# Fitting a minibinder to a TetR-type helix-turn-helix protein

A tyrosine supplies the only aromatic ring in a patch of small, polar and charged side chains on our target, an HTH TetR-type domain-containing protein. We compare variants of a 66-residue helical minibinder against this patch. All structures and binding effects here are predicted by computation, and none is measured.

The target sequence is: MVRAGLTTERLVRAGAELADEVGFDQVTVSALARRFDVKVASLYSHVRNSHDLKTRIALLALEELADRAADALAGRAGKDALTALANVYRDYARGHPGRYAAAQLRLDPATAAASAGVRHAQLTRAVLRGYDLTGTDQTHAVRLLGSVFHGYVGLEMGGGFDHSAPDTQETWERTLDALDALLRNWPTPS

The starting binder is: MSRRRRLEMEKIADALVEYLADIAKRTGSEEARRLIDELTEAIDDHDDDRRLEEAIERALKFVRSQ

Co-folded model of the target and the binder:
């Protein structure tokens, strides 16, 4: 374990795992040192502070999501691509709730520009080009999709759908049907 | 003290280490460096809650004097 040497990469991956176990908001340098059974001082040689650690976990999560999205979108178009993209985000949140929370971390502009966030924007635009959306309409649709996915996933993870029928998977599918229809019939300004 | 309270104190100690590190970097303060060592050793000493409390008190006193 520690015999292979502690690298910043291994530390950040351990932090991501910890985030999934205890919640992203509970990840600190001391918590990670305790989990990794190492001295706190040795961790500070890799990260400046807990915010730096959290930023690095966020960057890792964004990269993982982008890789999964790229894999899922290959060879798909239209509703098939929309569904694949949406499912990548939902499945990641369900399997890696701490990393999903990390991916939502607000990044400063320079860090964001250097992050996999650029890849996410490119992949989403590719889906929207399959619906013949370009220019500012793509921006509006990106914001719409982001709002719907974030809202749905957040409510689902918080148990917001646990006390009613039908099953939440059914609603997810109906939501994608509605979004597909909306994107196919995107309103044009008068 | 309880495990919950211990972990909360460790979070406070983390914040103090980070603040003291900034002071040491800006000013070269030897006392800030000594307090960082005391805090990190106290965090690692999971069986001695009083040691952590005392390290936090000394760090806070120093910080308030800045």
């Amino acid at each position: 374990m520690v015999r292979a040497g502690l690298t910043t990469e291994r530390l950040v991956r351990a932090g991501a795992e910890l985030a999934d176990e205890v919640g992203f908001d509970q990840v600190t340098v001391s918590a990670l040192a305790r989990r990794f059974d190492v001295k706190v001082a040795s961790l500070y040689s890799h990260v400046r502070n807990s915010h730096d650690l959290k930023t690095r976990i966020a960057l890792l999560a964004l990269e993982e999501l982008a890789d999964r999205a790229a894999d899922a979108l290959a060879g798909r178009a239209g509703k098939d691509a929309l569904t694949a993209l949406a499912n990548v985000y939902r499945d990641y949140a369900r399997g890696h709730p701490g990393r999903y929370a990390a991916a939502q971390l607000r990044l400063d502009p320079a860090t964001a520009a250097a992050s996999a966030g650029v890849r996410h924007a490119q992949l989403t635009r590719a889906v929207l080009r399959g619906y013949d959306l370009t220019g500012t309409d793509q921006t509006h649709a990106v914001r719409l999709l982001g709002s719907v996915f974030h809202g749905y996933v957040g409510l689902e993870m918080g148990g917001g759908f646990d006390h009613s029928a039908p099953d939440t998977q059914e609603t997810w599918e109906r939501t994608l049907d509605a979004l597909d229809a909306l994107l196919r019939n995107w309103p044009t300004p008068s | 003290m309880s495990r919950r309270r211990r972990l909360e104190m460790e979070k406070i100690a983390d914040a103090l280490v980070e603040y003291l590190a900034d002071i040491a970097k800006r000013t070269g303060s030897e006392e800030a460096r000594r307090l960082i060592d005391e805090l990190t050793e106290a965090i690692d000493d999971h069986d001695d809650d009083r040691r952590l409390e005392e390290a936090i008190e000394r760090a806070l006193k120093f910080v308030r004097s800045q």

Each candidate is built from the best design so far, called the reference, and judged against it.

## Helix 2 and the loop beyond it

Does the D44S candidate lose affinity for the target? Yes, it is predicted to. Binder Asp44, in helix 2, rests against target Lys39 and Val40 and hydrogen-bonds to the Val40 backbone. With serine, no reliable binding arrangement emerges, perhaps because the shorter side chain cannot reach that backbone. The aspartate stays.

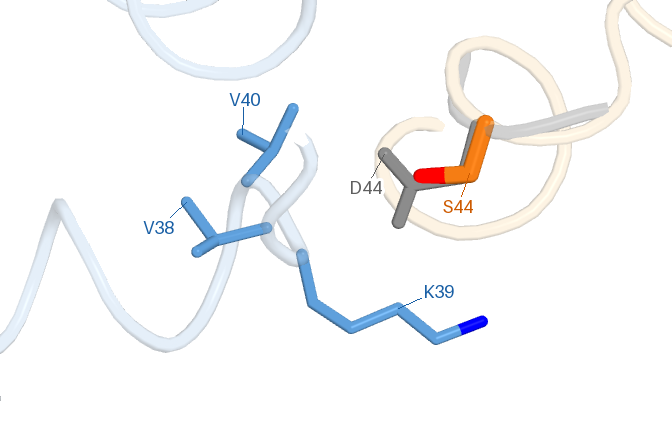
D44S is overlaid on the reference pose near target Val38, Lys39 and Val40, with the old side chain gray, the new one orange and target residues blue. Throughout, dashed lines are the polar contacts of just the one model drawn; the text counts only contacts that most of the models share.

Is binding increased, decreased or unchanged by H46W? Decreased, in the prediction. Binder His46, in the loop after helix 2, leans on target Arg34. The tryptophan candidate cannot be placed with confidence, which may mean the larger ring fits poorly. Histidine is kept.

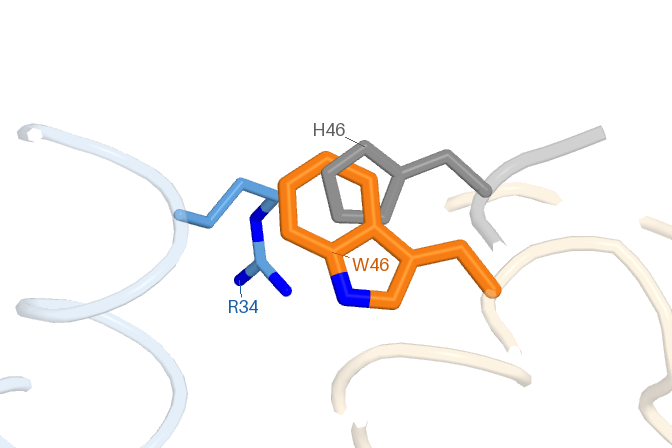
H46W is shown beside target Arg34.

## The first half of helix 1

True or false: the D14F candidate binds less tightly than the reference? True, its computed binding is weaker. Binder Asp14 hydrogen-bonds to target Thr28 and to both the side chain and backbone of target Ser30. A phenylalanine ring cannot make those bonds, a likely reason the complex becomes uncertain. The substitution is dropped.

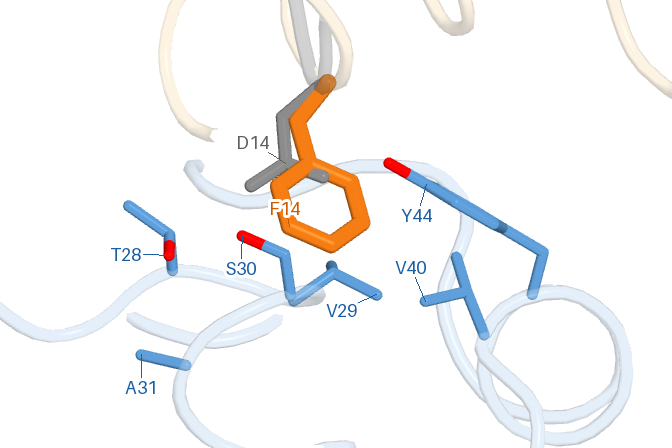
D14F is overlaid on the reference pose among target Thr28, Val29, Ser30 and Tyr44.

Is the R6W candidate going to bind worse? Yes, that is the prediction. Binder Arg6 lies near target Arg34, so removing one of these positive charges might seem helpful. Yet tryptophan leaves the binder's placement unresolved, and the contacts do not explain why. Arginine remains.

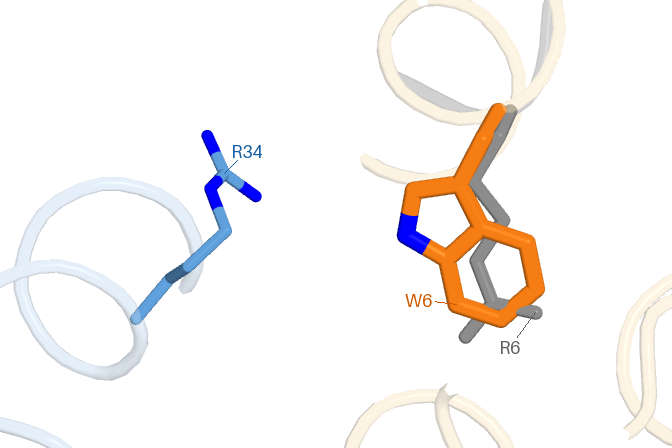
R6W is shown with target Arg34.

Should we worry that L7F+K11L might wreck binding? No, the pair is expected to enhance it. Before, binder Leu7 lies against target Arg34 and binder Lys11 hydrogen-bonds to target Gln26. Afterward the binder shifts: its Phe7 rests on target Gln26 and Thr28, while its Leu11 just grazes target Thr28 and Ser50.

In the new pose, binder Arg3 and Arg6 are no longer close to the like-charged target Arg34, and binder Glu10 gains a hydrogen bond to target Ser30. Binder Asp14 trades its bond to target Thr28 for one to target Tyr44 and also meets target Asn49. Better packing and less repulsion may both contribute, but this comparison cannot credit either substitution alone. Both enter the reference.

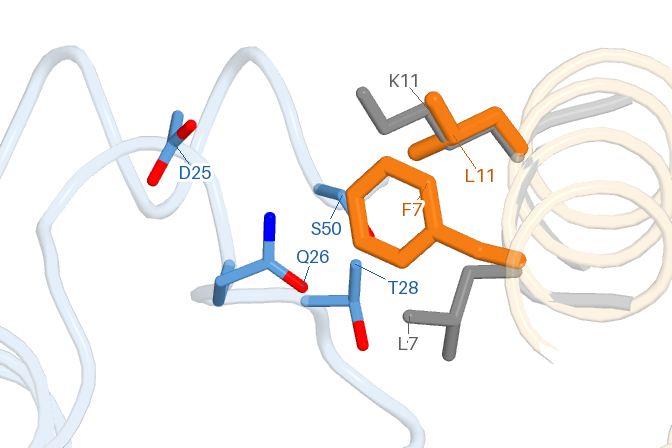
L7F+K11L is shown near target Asp25, Gln26, Thr28 and Ser50, with the old binder overlaid on the new pose.

## Around target Ser30 and Val40

Does the I43W candidate lose affinity? Yes, and the predicted loss is large. Binder Ile43, in helix 2, nestles against target Ser30 and Val40. Tryptophan gives no dependable model of the complex, suggesting that it is too bulky for this space. The reference stands.

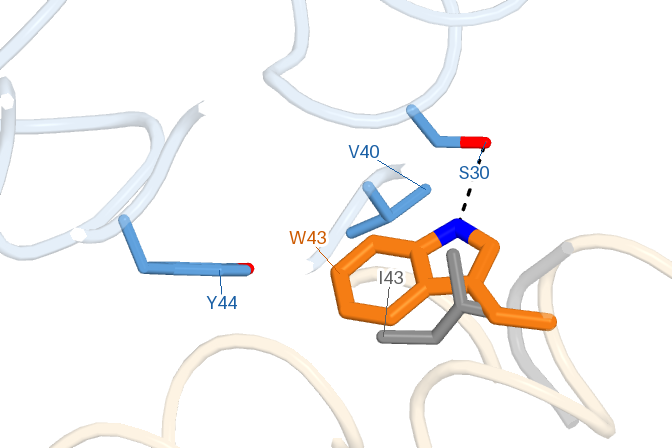
I43W is shown with target Ser30, Val40 and Tyr44.

Does E10N raise binding, lower it or leave it unchanged? It lowers predicted binding sharply. Binder Glu10, in helix 1, hydrogen-bonds to target Ser30, and in the starting design it forms a salt bridge with target Arg34. Asparagine is shorter and neutral, and either difference could explain why the candidate finds no convincing position. Glutamate is retained.

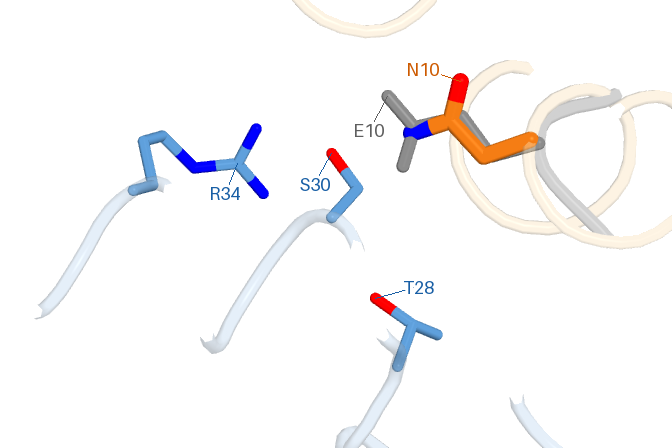
E10N is overlaid on the reference pose beside target Thr28, Ser30 and Arg34.

True or false: I43V loosens the binder's hold on the target? True, modelled binding is weaker. Valine at binder position 43 still touches target Val40 but gives up isoleucine's contact with target Ser30, and a few helix 1 contacts rearrange. With both a larger and a smaller side chain faring worse, the position seems sensitive to size. Isoleucine stays.

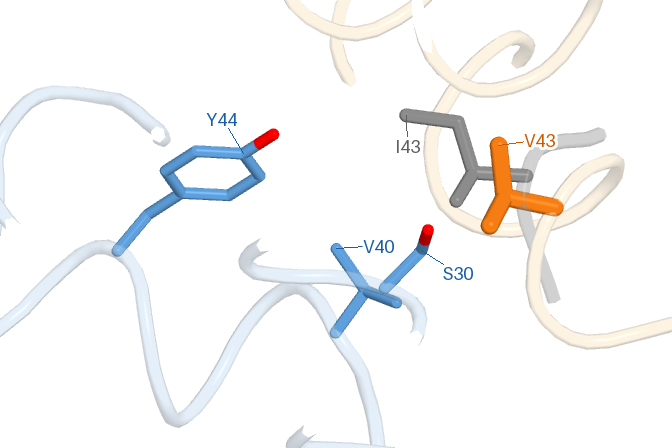
I43V is shown with target Ser30, Val40 and Tyr44.

## The target loop around Asn49

Is the A15D candidate going to bind worse? No, it is predicted to bind better. Binder Ala15, in helix 1, has no steady partner, whereas aspartate hydrogen-bonds to target Asn49. A carboxylate readily accepts a bond from an asparagine amide, which plausibly accounts for the gain. This candidate becomes the reference.

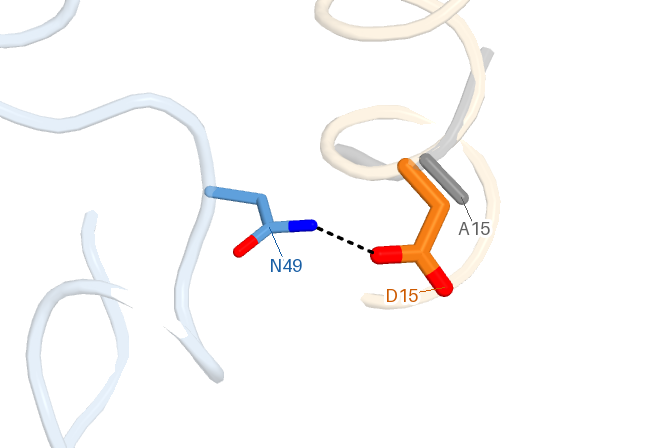
A15D is shown beside target Asn49.

Is there reason to fear that E18F spoils binding? No, computed binding improves. Binder Glu18, in helix 1, forms a salt bridge with target Arg48 and a hydrogen bond with target Asn49. Phenylalanine instead lies against target Val29, Tyr44, Val47, Arg48 and Asn49. Meanwhile, binder Asp14 moves its backbone bonding from target Ser50 to target Val29 and Ser30, and binder Glu10 loses its bond to target Ser30. The gain could come from adding the ring or from removing the acid. The substitution is carried forward.

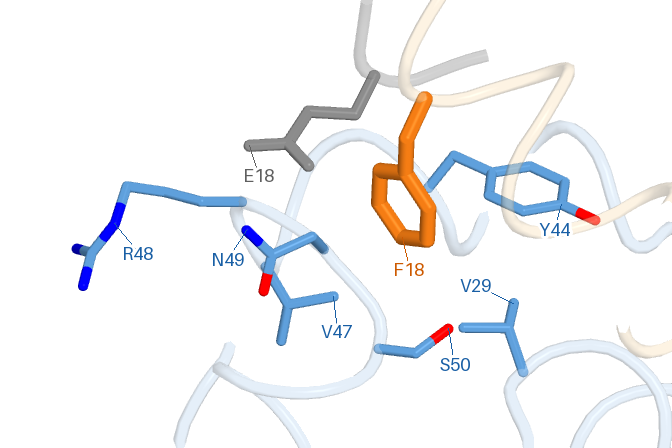
E18F is shown among target Val29, Tyr44, Val47, Arg48 and Asn49.

## Helix 2 against the target's Tyr44 helix

Does T40A cost the binder affinity? Yes, predicted affinity falls. Binder Thr40 fits against target Val40, Ala41 and Tyr44, while alanine only brushes the first two. Binder Asp44 also loses its packing against target Val40. Threonine's branched side chain appears to fill space that a methyl group cannot, and it is kept.

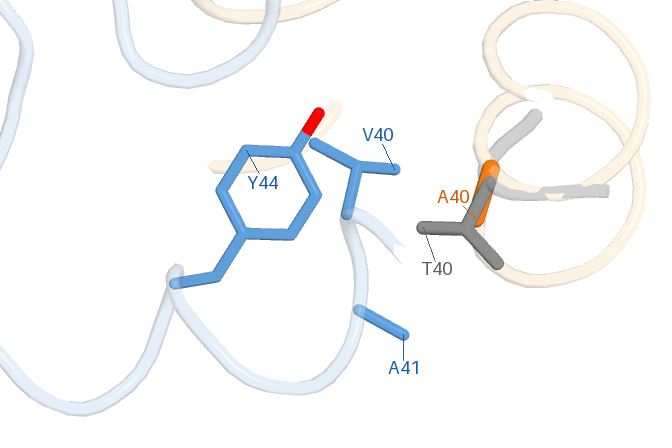
T40A is shown with target Val40, Ala41 and Tyr44.

How would you classify binding after T40G: increased, decreased or unchanged? Greatly decreased, by prediction. Glycine removes the binder side chain that meets target Val40, Ala41 and Tyr44, and no trustworthy pose results. The trend from threonine through alanine to glycine suggests that packing matters here, though glycine may also destabilize helix 2. The reference is unchanged.

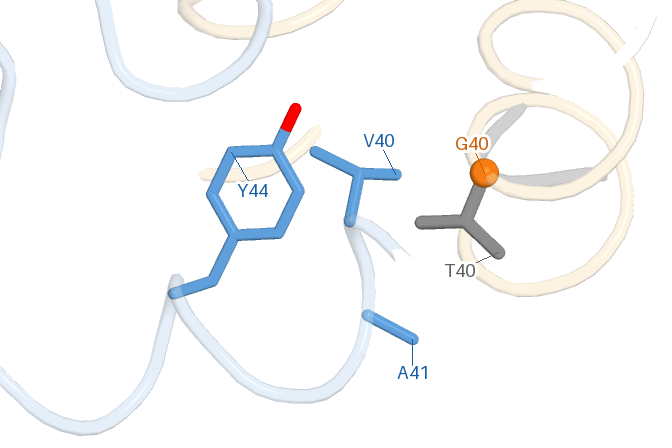
T40G is overlaid on the reference pose beside target Val40, Ala41 and Tyr44.

## The middle of helix 1

True or false: the F18D candidate binds less tightly than the reference? True, it is expected to. Aspartate at binder position 18 exchanges the ring's broad contact for a salt bridge with target Arg48 and a hydrogen bond with target Asn49, much like the earlier glutamate. Both acids trail phenylalanine, so these bonds may not repay the cost of drawing a charge out of water near the binder's other acidic residues. Aspartate is not adopted.

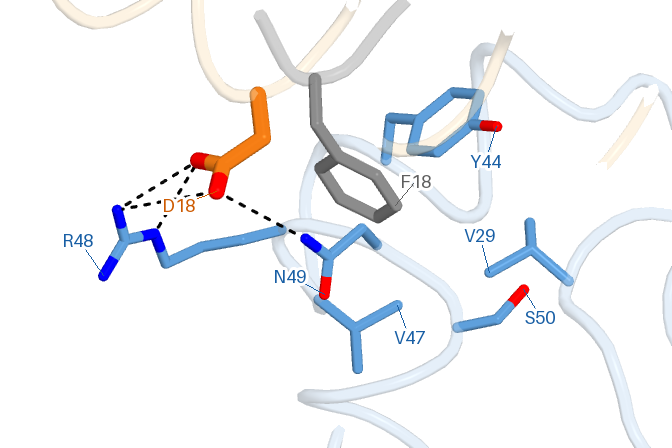
F18D is shown among target Val29, Tyr44, Val47, Arg48 and Asn49.

Will the F18A candidate bind worse? No, better, according to the prediction. Binder Ala18 touches only target Arg48 and Asn49, giving up the ring's contacts with target Val29, Tyr44 and Val47. Binder Glu10 regains its hydrogen bond to target Ser30, and binder Asp14 returns from the backbone of target Val29 and Ser30 to that of target Ser50.

Alanine's own contacts do not explain the gain. One reading fits all four residues tried here: a neutral side chain beats an acid, and a small one may also let its neighbors settle more favorably. Alanine joins the reference.

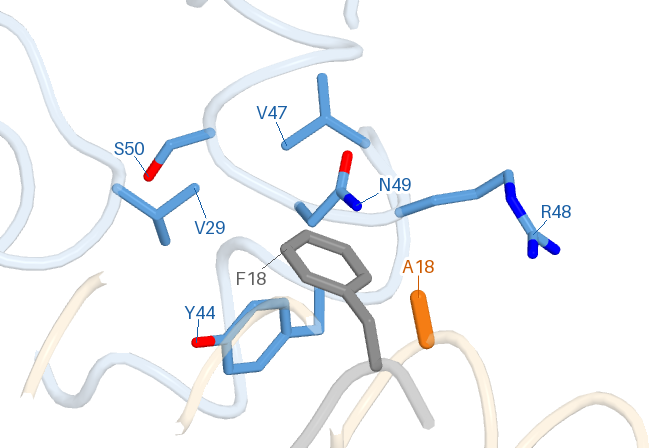
F18A is shown among target Val29, Tyr44, Val47, Arg48 and Asn49.

Should we be concerned that L11K harms binding? Yes, binding is predicted to worsen. Binder Leu11 now sits against target Thr28, which lysine hardly reaches, although binder Asp14 gains a hydrogen bond to target Tyr44. Leucine probably suits the threonine's methyl group better, and it stays. This reversal isolates half of L7F+K11L and supports leucine in the present design, while the separate effect of binder Phe7 is unknown.

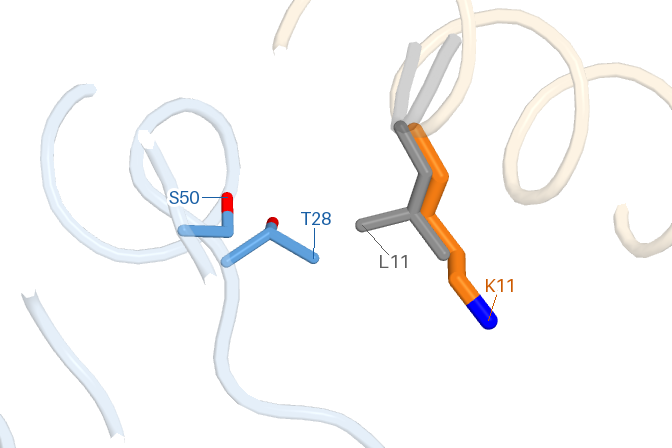
L11K is shown with target Thr28 and Ser50.

Does the D14A candidate lose affinity for the target? Yes, computed affinity drops steeply. Binder Asp14 is tucked against target Tyr44, Asn49 and Ser50, hydrogen-bonding to that serine's side chain and backbone. Alanine leaves the bound arrangement in doubt, as phenylalanine does in the starting design. Since small and large nonpolar replacements both lose, the carboxylate's bonds are probably what counts. Aspartate remains.

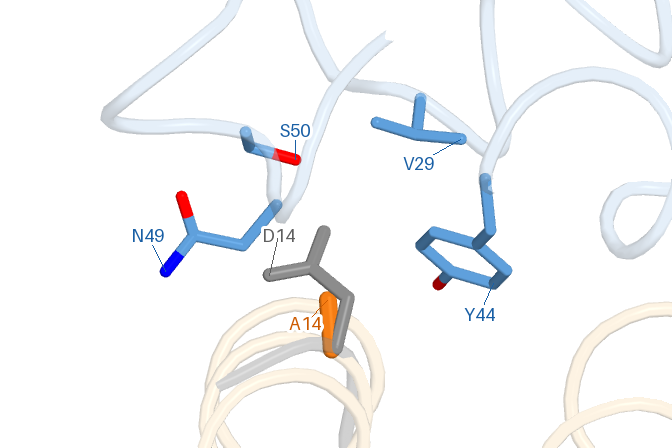
D14A is overlaid on the reference pose among target Val29, Tyr44, Asn49 and Ser50.

## The whole interface

The best design overall carries L7F+K11L+A15D+E18A and is predicted to bind far better than the start, with a confidently modelled interface.

Its sequence is: MSRRRRFEMELIADDLVAYLADIAKRTGSEEARRLIDELTEAIDDHDDDRRLEEAIERALKFVRSQ

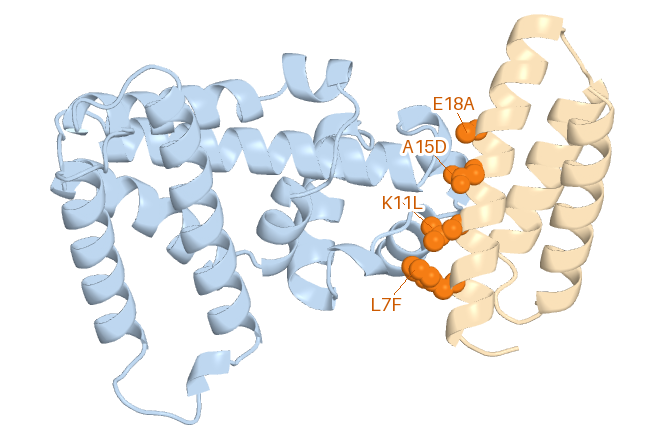
The final complex shows the target in pale blue and the binder in pale orange, with side chains that differ from the start as orange spheres.

On binder helix 1, the predictions favor acids with well-placed polar partners: Asp14 for target Ser50, Glu10 for target Ser30 and Arg34, and Asp15 for target Asn49. They also favor nonpolar side chains near target Gln26 and Thr28, supplied by binder Leu11 and, less certainly, Phe7. Binder position 18 does best small and neutral. Binder Val17 touches target Tyr44, and binder Asp22 forms a salt bridge with target Arg48, though no candidate tests either.

On binder helix 2, the predictions favor the medium-sized, branched Thr40 and Ile43 around target Val40, with binder Asp44 bonding to that valine's backbone. In the following loop, binder His46 is preferred to tryptophan beside target Arg34.

The predictions argue against tryptophan at binder positions 6 and 43 as well, and against shrinking positions 40 or 43, removing the acids at 10, 14 or 44, or placing lysine at 11 or an acid at 18. As position 18 illustrates, neither a salt bridge nor a broader contact guarantees better predicted binding.